# Mutating a nanobody against a divalent metal cation transporter

The target is a divalent metal cation (Fe/Co/Zn/Cd) transporter from Bacillales.

Target sequence: METRLPVLLLHIDVLMEKTISPEKLKEYEELVFSVPEVKRIDRLRARAFGQYVMIDVRVGIPARLSVQEGHDISRKIKQIIMEQHNDVEEVLIHLNPWYEENNNEPMCLDQI

Starting nanobody, numbered sequentially rather than by an antibody scheme: EVQLVESGGGLVQAGGSLRLSCVASGIIIEEYSFAWYRQPPGNERDWVATIIGGSASYADSVKGRFTVSRDNAKNTLYLQMNSLEPEDTATYYCWDIRNRIWGQGTLVTVSS

Predicted complex (target, then binder):
Amino acid sequence: METRLPVLLLHIDVLMEKTISPEKLKEYEELVFSVPEVKRIDRLRARAFGQYVMIDVRVGIPARLSVQEGHDISRKIKQIIMEQHNDVEEVLIHLNPWYEENNNEPMCLDQI
Amino acid sequence: EVQLVESGGGLVQAGGSLRLSCVASGIIIEEYSFAWYRQPPGNERDWVATIIGGSASYADSVKGRFTVSRDNAKNTLYLQMNSLEPEDTATYYCWDIRNRIWGQGTLVTVSS
């Protein structure tokens, strides 16, 4: 079907951009959590374009880890996802610091 | 209280097979997701396999040789390891993804 249809009729992003199923998103989420240093997922988005998938994930890892350790964790996350899903072409990973709270309250002043 | 206990490790010749078990208590294994990790001597833990619901995924290094399964009646997770290679020598751990609980590990040694 070439360009004989109006562009507005083809506007529906659903027709041009595939939506990743909730079940698939949950699978990606659990793969990320299967990396023990991942303490929290702050964002996980996946987009399908034709035959490939792009994933954007933001995770909390212990704040005391070195830059090298964070880099290694990022590579592990990417490896685990891409080895299980050969249609995933890119995994963009953002690392956020995560602070373990014991008996202490957060540093929010209204809780002290 | 959730506990995981691995067993079934041992010494095996290259090309041989072993089945590892991970017996769970304090949870119903059918409702949870798990991963197998292994730690070769002197190295960090490496991902081996993940089971989420009824689906299992494998690292490329073990795909086709290892199979994860559940026995819900025995509340037990299995890792069937075939065509073992010396590079598979490691302590194997099961990991409860949701509760963040490791088993104590079981040693597998593959001799040439």

All structures and binding effects described here are computed predictions, and none is a measurement.

## T50I

The binder's T50, in CDR2, only grazes target L31, S34 and Q84. The binder with T50I is predicted to outbind the starting design. Isoleucine rests against target L31, S34 and I80, so a larger nonpolar side chain probably suits this partly hydrophobic helical surface. The mutant becomes the parent, the design on which further mutations are made until a better one replaces it.

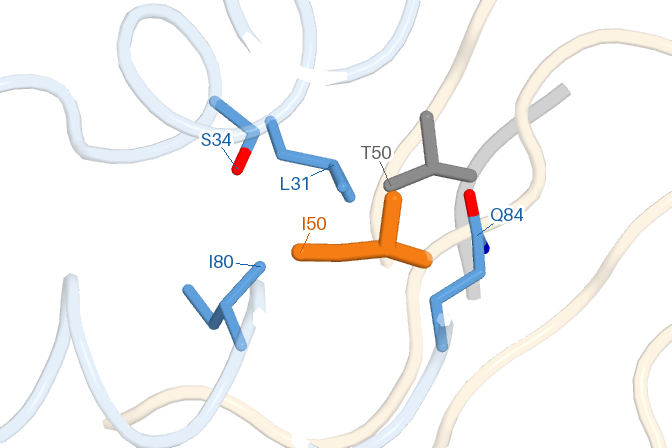
T50I, with the old side chain in gray, the new one in orange, and target L31, S34, I80 and Q84 in blue. Each close-up shows one of several predicted models, with close polar atoms joined by dashes; only those that persist from model to model count as bonds in the text.

## I50L, S55L and S57K

In the parent's CDR2, I50 meets target L31, S34 and I80, S55 skims target Q84, and S57 lies against target E83 and Q84. I read the prediction for this trio as a large loss for binding. The mutant cannot be placed reliably on the target, and no single mutation can be blamed.

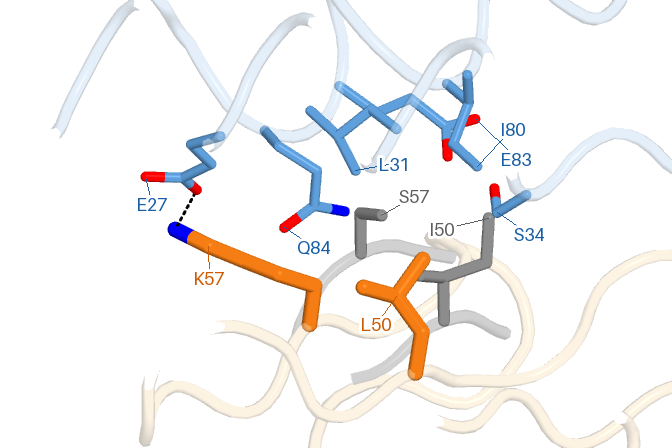
I50L and S57K with target E27, L31, S34, I80, E83 and Q84.

## I97V

In CDR3, I97 leans on F33 and S34 of a target helix. If I97V is tested, it should come out behind the parent. Valine keeps both partners, and binder W95 gains a hydrogen bond to the backbone of target S34, so the contacts do not explain the decline.

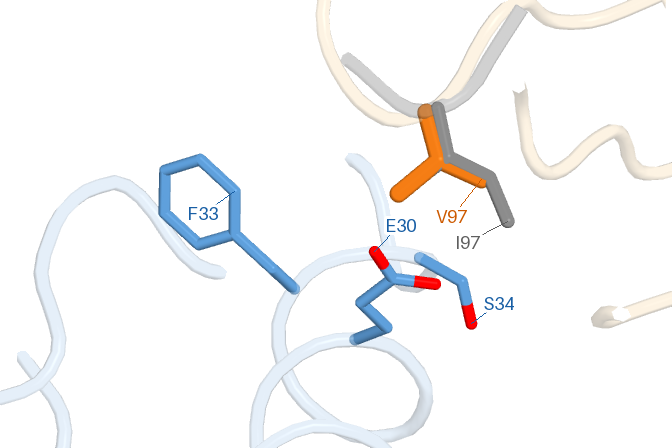
I97V beside target E30, F33 and S34.

## I97T

The same isoleucine, lying on target F33 and S34, now becomes a polar threonine. The binder with I97T is predicted to underperform the parent. T97 retains target S34 but loses F33, and a hydroxyl is probably a poor replacement for hydrocarbon beside that aromatic residue. New contacts elsewhere, from binder R45, W95 and R100, do not compensate.

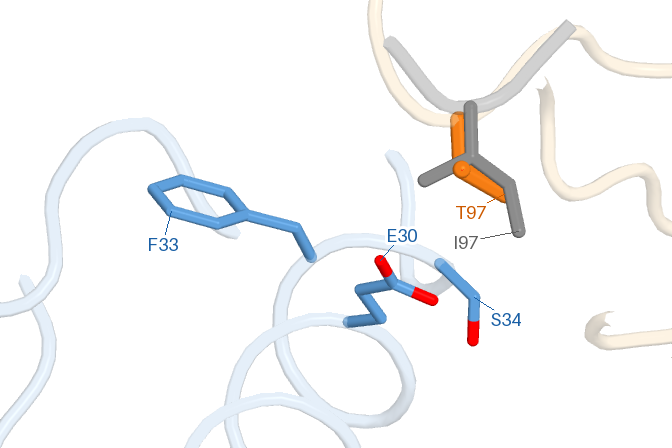
I97T beside target E30, F33 and S34.

## S33N, I52Y and I97H

S33 in CDR1 hydrogen-bonds to target E30, I52 in CDR2 covers target E30 and L31, and I97 in CDR3 meets target F33 and S34. Changing all three is, as modelled, a large loss for binding. No dependable bound structure emerges. The new side chains may crowd this helix, but their effects cannot be separated.

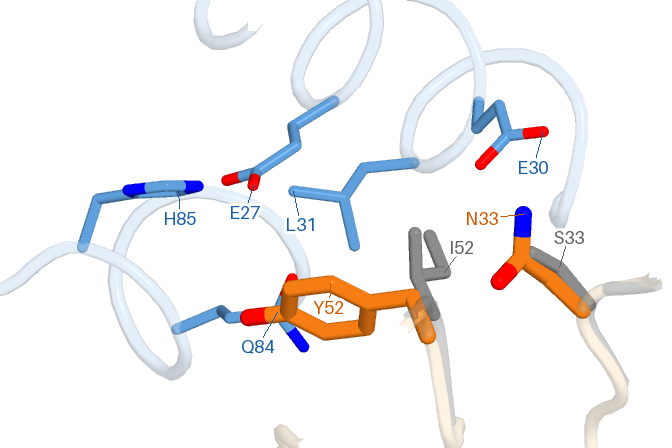
I52Y and S33N, laid onto the parent's pose, with target E27, E30, L31, Q84 and H85.

## I50T, A56G and R98K

Binder I50 sits against target L31, S34 and I80, A56 in CDR2 brushes target Q84, and R98 in CDR3 has no lasting partner. If tested, this mutant is expected to trail the parent. T50 keeps only target S34, while G56 and K98 engage as little as their predecessors. Lost hydrophobic contact is a plausible cause, consistent with T50I alone, though the other mutations may contribute.

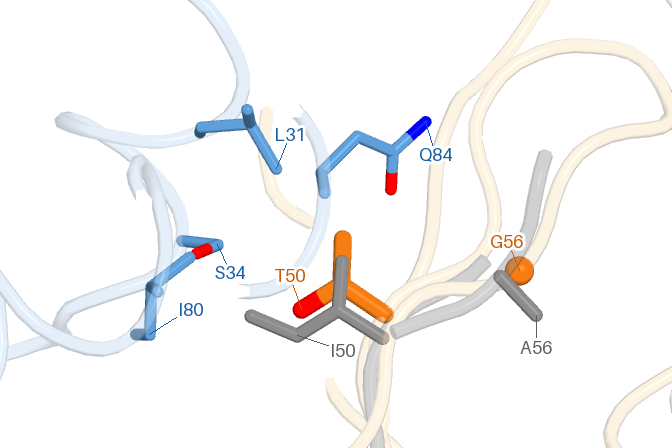
I50T and A56G with target L31, S34, I80 and Q84.

## S33K

The small hydroxyl side chain of binder S33 hydrogen-bonds to target E30. The binder with S33K is predicted to fall far short of the parent, and its position on the target becomes uncertain. Lysine complements glutamate in charge, but it may be too long for a space where serine already reaches its partner.

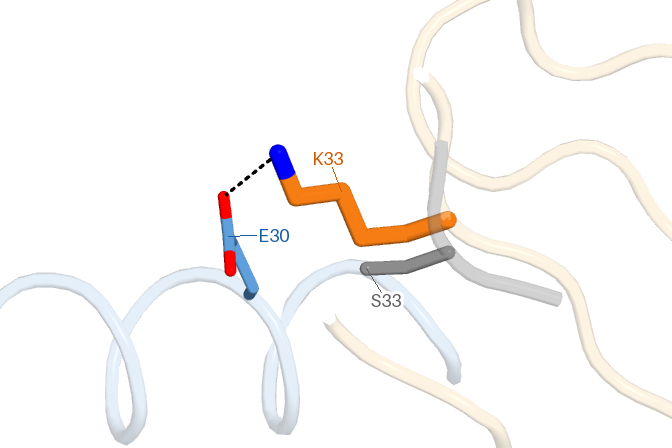
S33K beside target E30.

## S55K

S55 in CDR2 makes only glancing contact with target Q84. As I read the prediction, S55K is a gain for binding. K55 lies against Q84, hydrogen-bonding to it through its own backbone and also to the glutamine's backbone. The longer side chain probably helps secure CDR2 at the end of this target helix. S55K joins T50I in the parent.

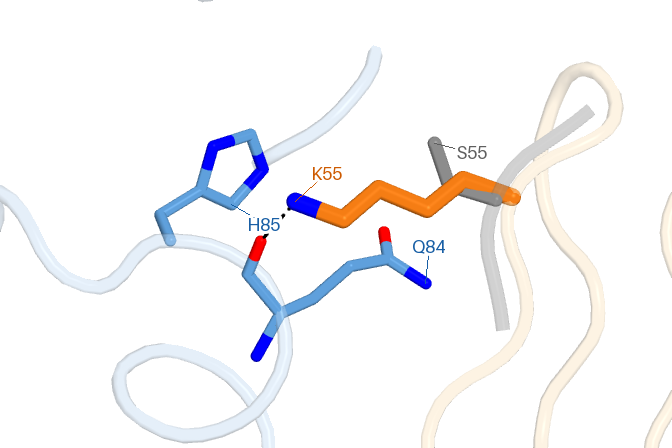
S55K with target Q84 and H85.

## I50T, A56S and R98K

In this parent, I50 contacts target S34 and I80, A56 grazes target Q84, and R98 forms a salt bridge with target E30. In a test, the mutant should finish behind the parent.

T50 only skims target L31 and S34, S56 remains marginal, and K98 loses the bridge. The bridge from binder D46 to target K76 also goes, although binder K55 and K63 pick up target E27 and E83, respectively. The losses seem to outweigh the gains, with no single mutation isolated.

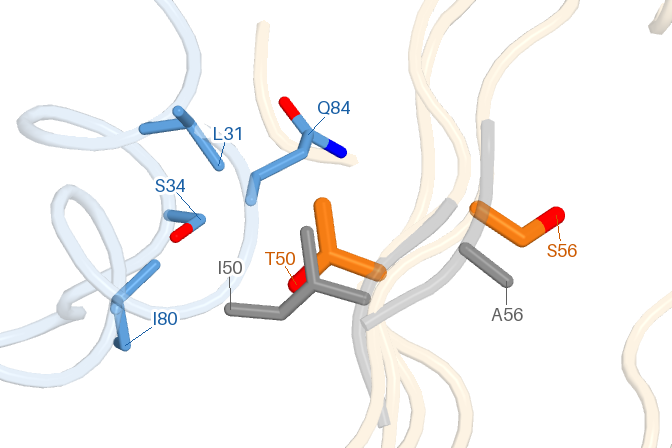
I50T and A56S with target L31, S34, I80 and Q84.

## S57G

S57 in CDR2 rests against target E83 and Q84. The binder with S57G is predicted to underperform the parent by a wide margin. Glycine hardly reaches Q84, and the salt bridge from binder D46 to target K76 disappears. In this parent, removing the side chain seems to give up contact with nothing in return.

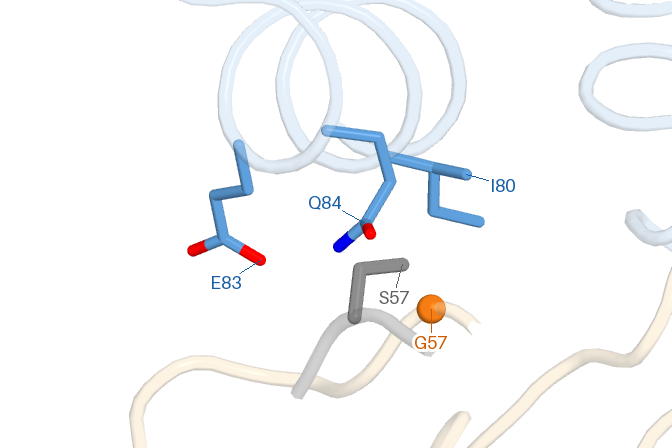
S57G with target I80, E83 and Q84.

## K55Y

Binder K55 holds target Q84 through close contact and hydrogen bonding. I take K55Y to be a large predicted loss for binding. There is no trustworthy complex to inspect, but a rigid, uncharged ring probably cannot reproduce the polar contacts of a flexible lysine.

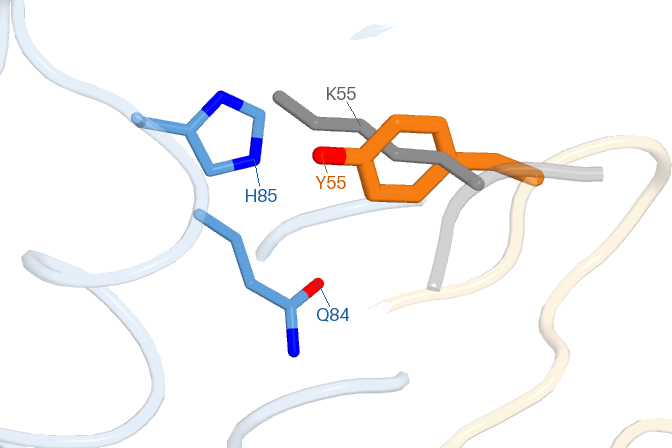
K55Y with target Q84 and H85.

## W95F

W95 in CDR3 lies against P36 in a target loop. If W95F is tested, it should come out far behind the parent. The mutant finds no well-defined placement. Aromatic rings often pair well with proline, but this site may need the broader face of tryptophan or its ring NH, which phenylalanine lacks.

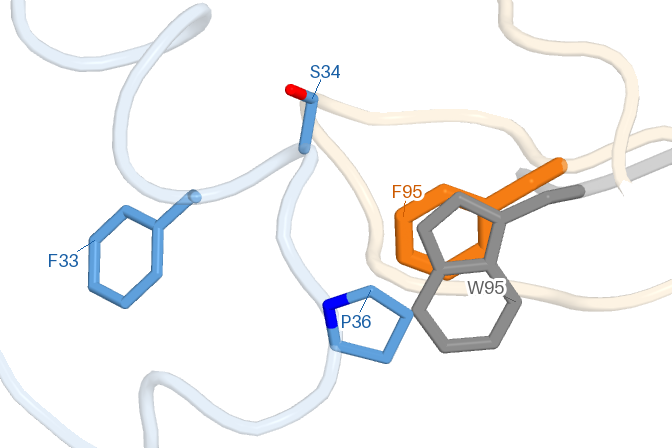
W95F with target F33, S34 and P36.

## I50T, S57G and I97V

The parent's I50 touches target S34 and I80, its S57 touches target E83 and Q84, and its I97 touches target F33 and S34. The binder with all three mutations is predicted to outbind the parent.

T50 and the backbone of G57 now hydrogen-bond to target Q84, and V97 reaches target E30 as well as F33 and S34. Binder K55 gives up its close contact and its own backbone's bond with Q84, and gains a salt bridge to target E27. Binder W95 settles against target S34 and bonds to its backbone, while binder D46 loses its bridge to target K76.

S57G and I97V each set the design back alone, and I50T reverses an earlier gain, so the benefit belongs to the combination. Perhaps the smaller side chains together let the binder seat differently around Q84. All three are carried forward, along with S55K.

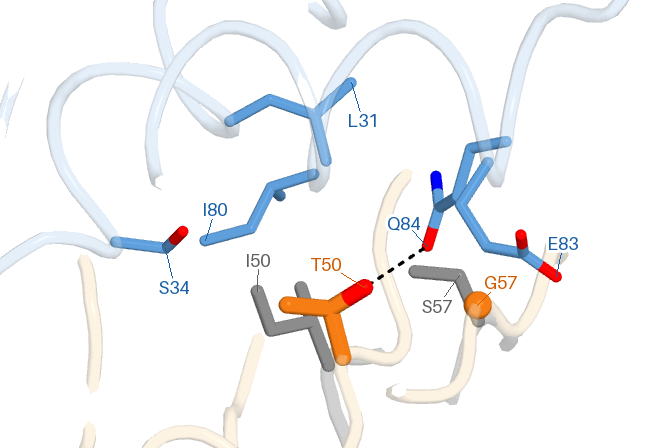
I50T and S57G with target L31, S34, I80, E83 and Q84.

## G53R

G53 in CDR2 is only just in contact with target E27. The way I see it, G53R is a non-event for predicted binding, and the parent stays. Arginine lies along target K26, E27 and E30 and forms a salt bridge with E30. Repulsion from K26, and the lost hydrogen bond between binder W95 and target S34, may cancel that benefit.

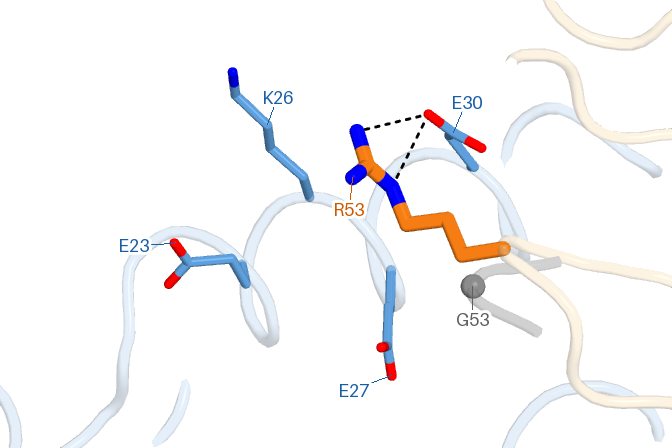
G53R with target E23, K26, E27 and E30.

## R100Y

R100 in CDR3 hydrogen-bonds to the backbone of target F33, P36 and V38, despite the like charge of target K39 nearby. If tested, R100Y is expected to land far behind the parent. No convincing bound arrangement is found. Arginine can donate hydrogen bonds to several backbone carbonyls at once, a job that tyrosine's hydroxyl probably cannot take over.

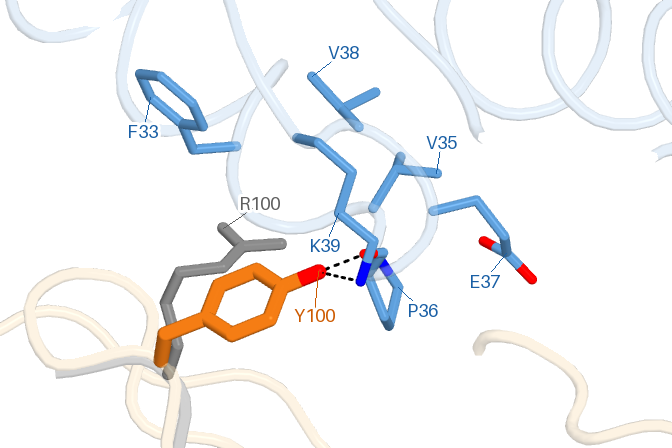
R100Y with target F33, V35, P36, E37, V38 and K39.

## E31D, A56G and N99S

Neither E31 in CDR1 nor N99 in CDR3 consistently touches the target, and binder A56 only brushes target Q84. The binder with these mutations is predicted to underperform the parent. The new residues are equally peripheral, yet binder T50 and G57 lose their hydrogen bonds to target Q84, and binder V97 leaves target E30. This suggests an indirect effect on loop shape, from any or all of the mutations.

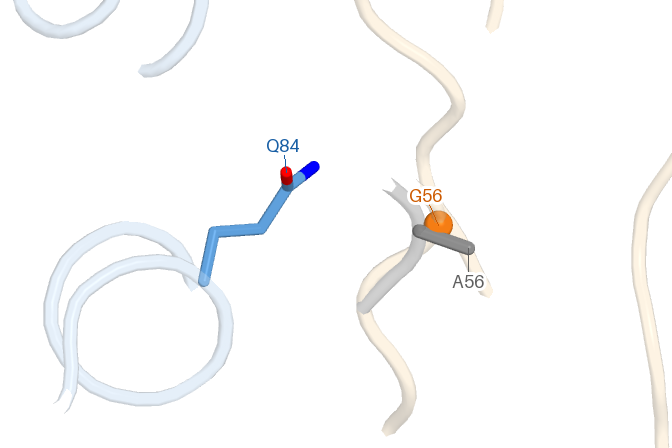
A56G beside target Q84.

## T50L

The parent's T50 hydrogen-bonds to target Q84. To my reading, T50L is a large loss for modelled binding. Leucine touches target L31 but cannot supply that bond, and W47 in the binder's framework loses target Q79 and E83. Since isoleucine helps in the starting design, the trouble is probably leucine's shape and the changed surroundings, rather than hydrophobicity itself.

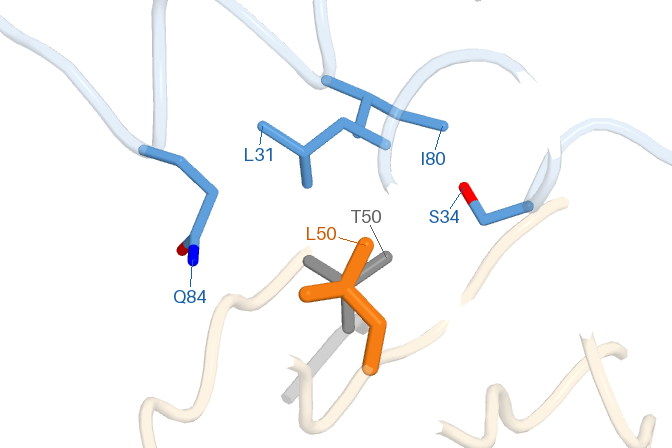
T50L with target L31, S34, I80 and Q84.

## S55K, S57G and I97V: the overall best

The best design carries S55K, S57G and I97V, with position 50 back at threonine. It is predicted to bind far better than the start, and its modelled interface is moderately confident.

Final sequence: EVQLVESGGGLVQAGGSLRLSCVASGIIIEEYSFAWYRQPPGNERDWVATIIGGKAGYADSVKGRFTVSRDNAKNTLYLQMNSLEPEDTATYYCWDVRNRIWGQGTLVTVSS

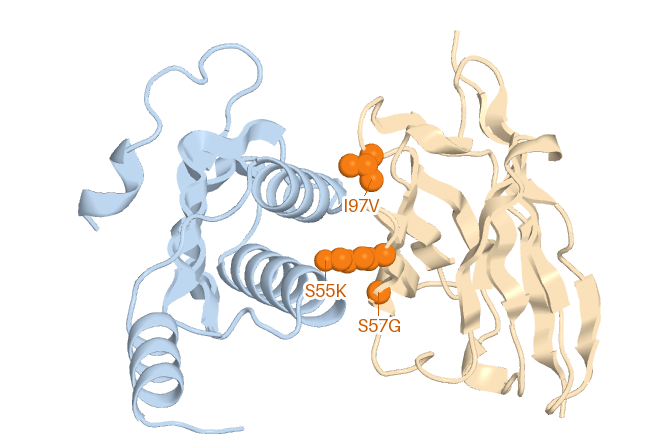
The whole final complex, with the target in pale blue, the binder in pale orange, and the side chains that differ from the start as orange spheres.

## What this target wants from a binder

Around target F33 to V38, the predictions favor aromatic contact with P36 and hydrogen bonds to the backbone. Binder W95 and R100 appear central, since phenylalanine and tyrosine, respectively, are very poor substitutes. Framework Y37 and W102 also meet P36, and W47 covers the target helix around I80, though none of these is varied here. Binder position 97 favors a branched nonpolar side chain beside target F33.

Near target E27, E30 and Q84, the predictions favor a small hydrogen-bond donor at binder position 33 and a flexible lysine at 55. They favor binder T50, G57 and V97 as a set, with T50 and G57 bonding to target Q84. Outside that set, I50, S57 and I97 fare better.

The predictions argue against lysine at binder position 33, leucine at 50, tyrosine at 55 and threonine at 97. They also caution against assuming that an added salt bridge helps, that residues with little target contact are free to change, or that a mutation behaves the same way alone and in combination.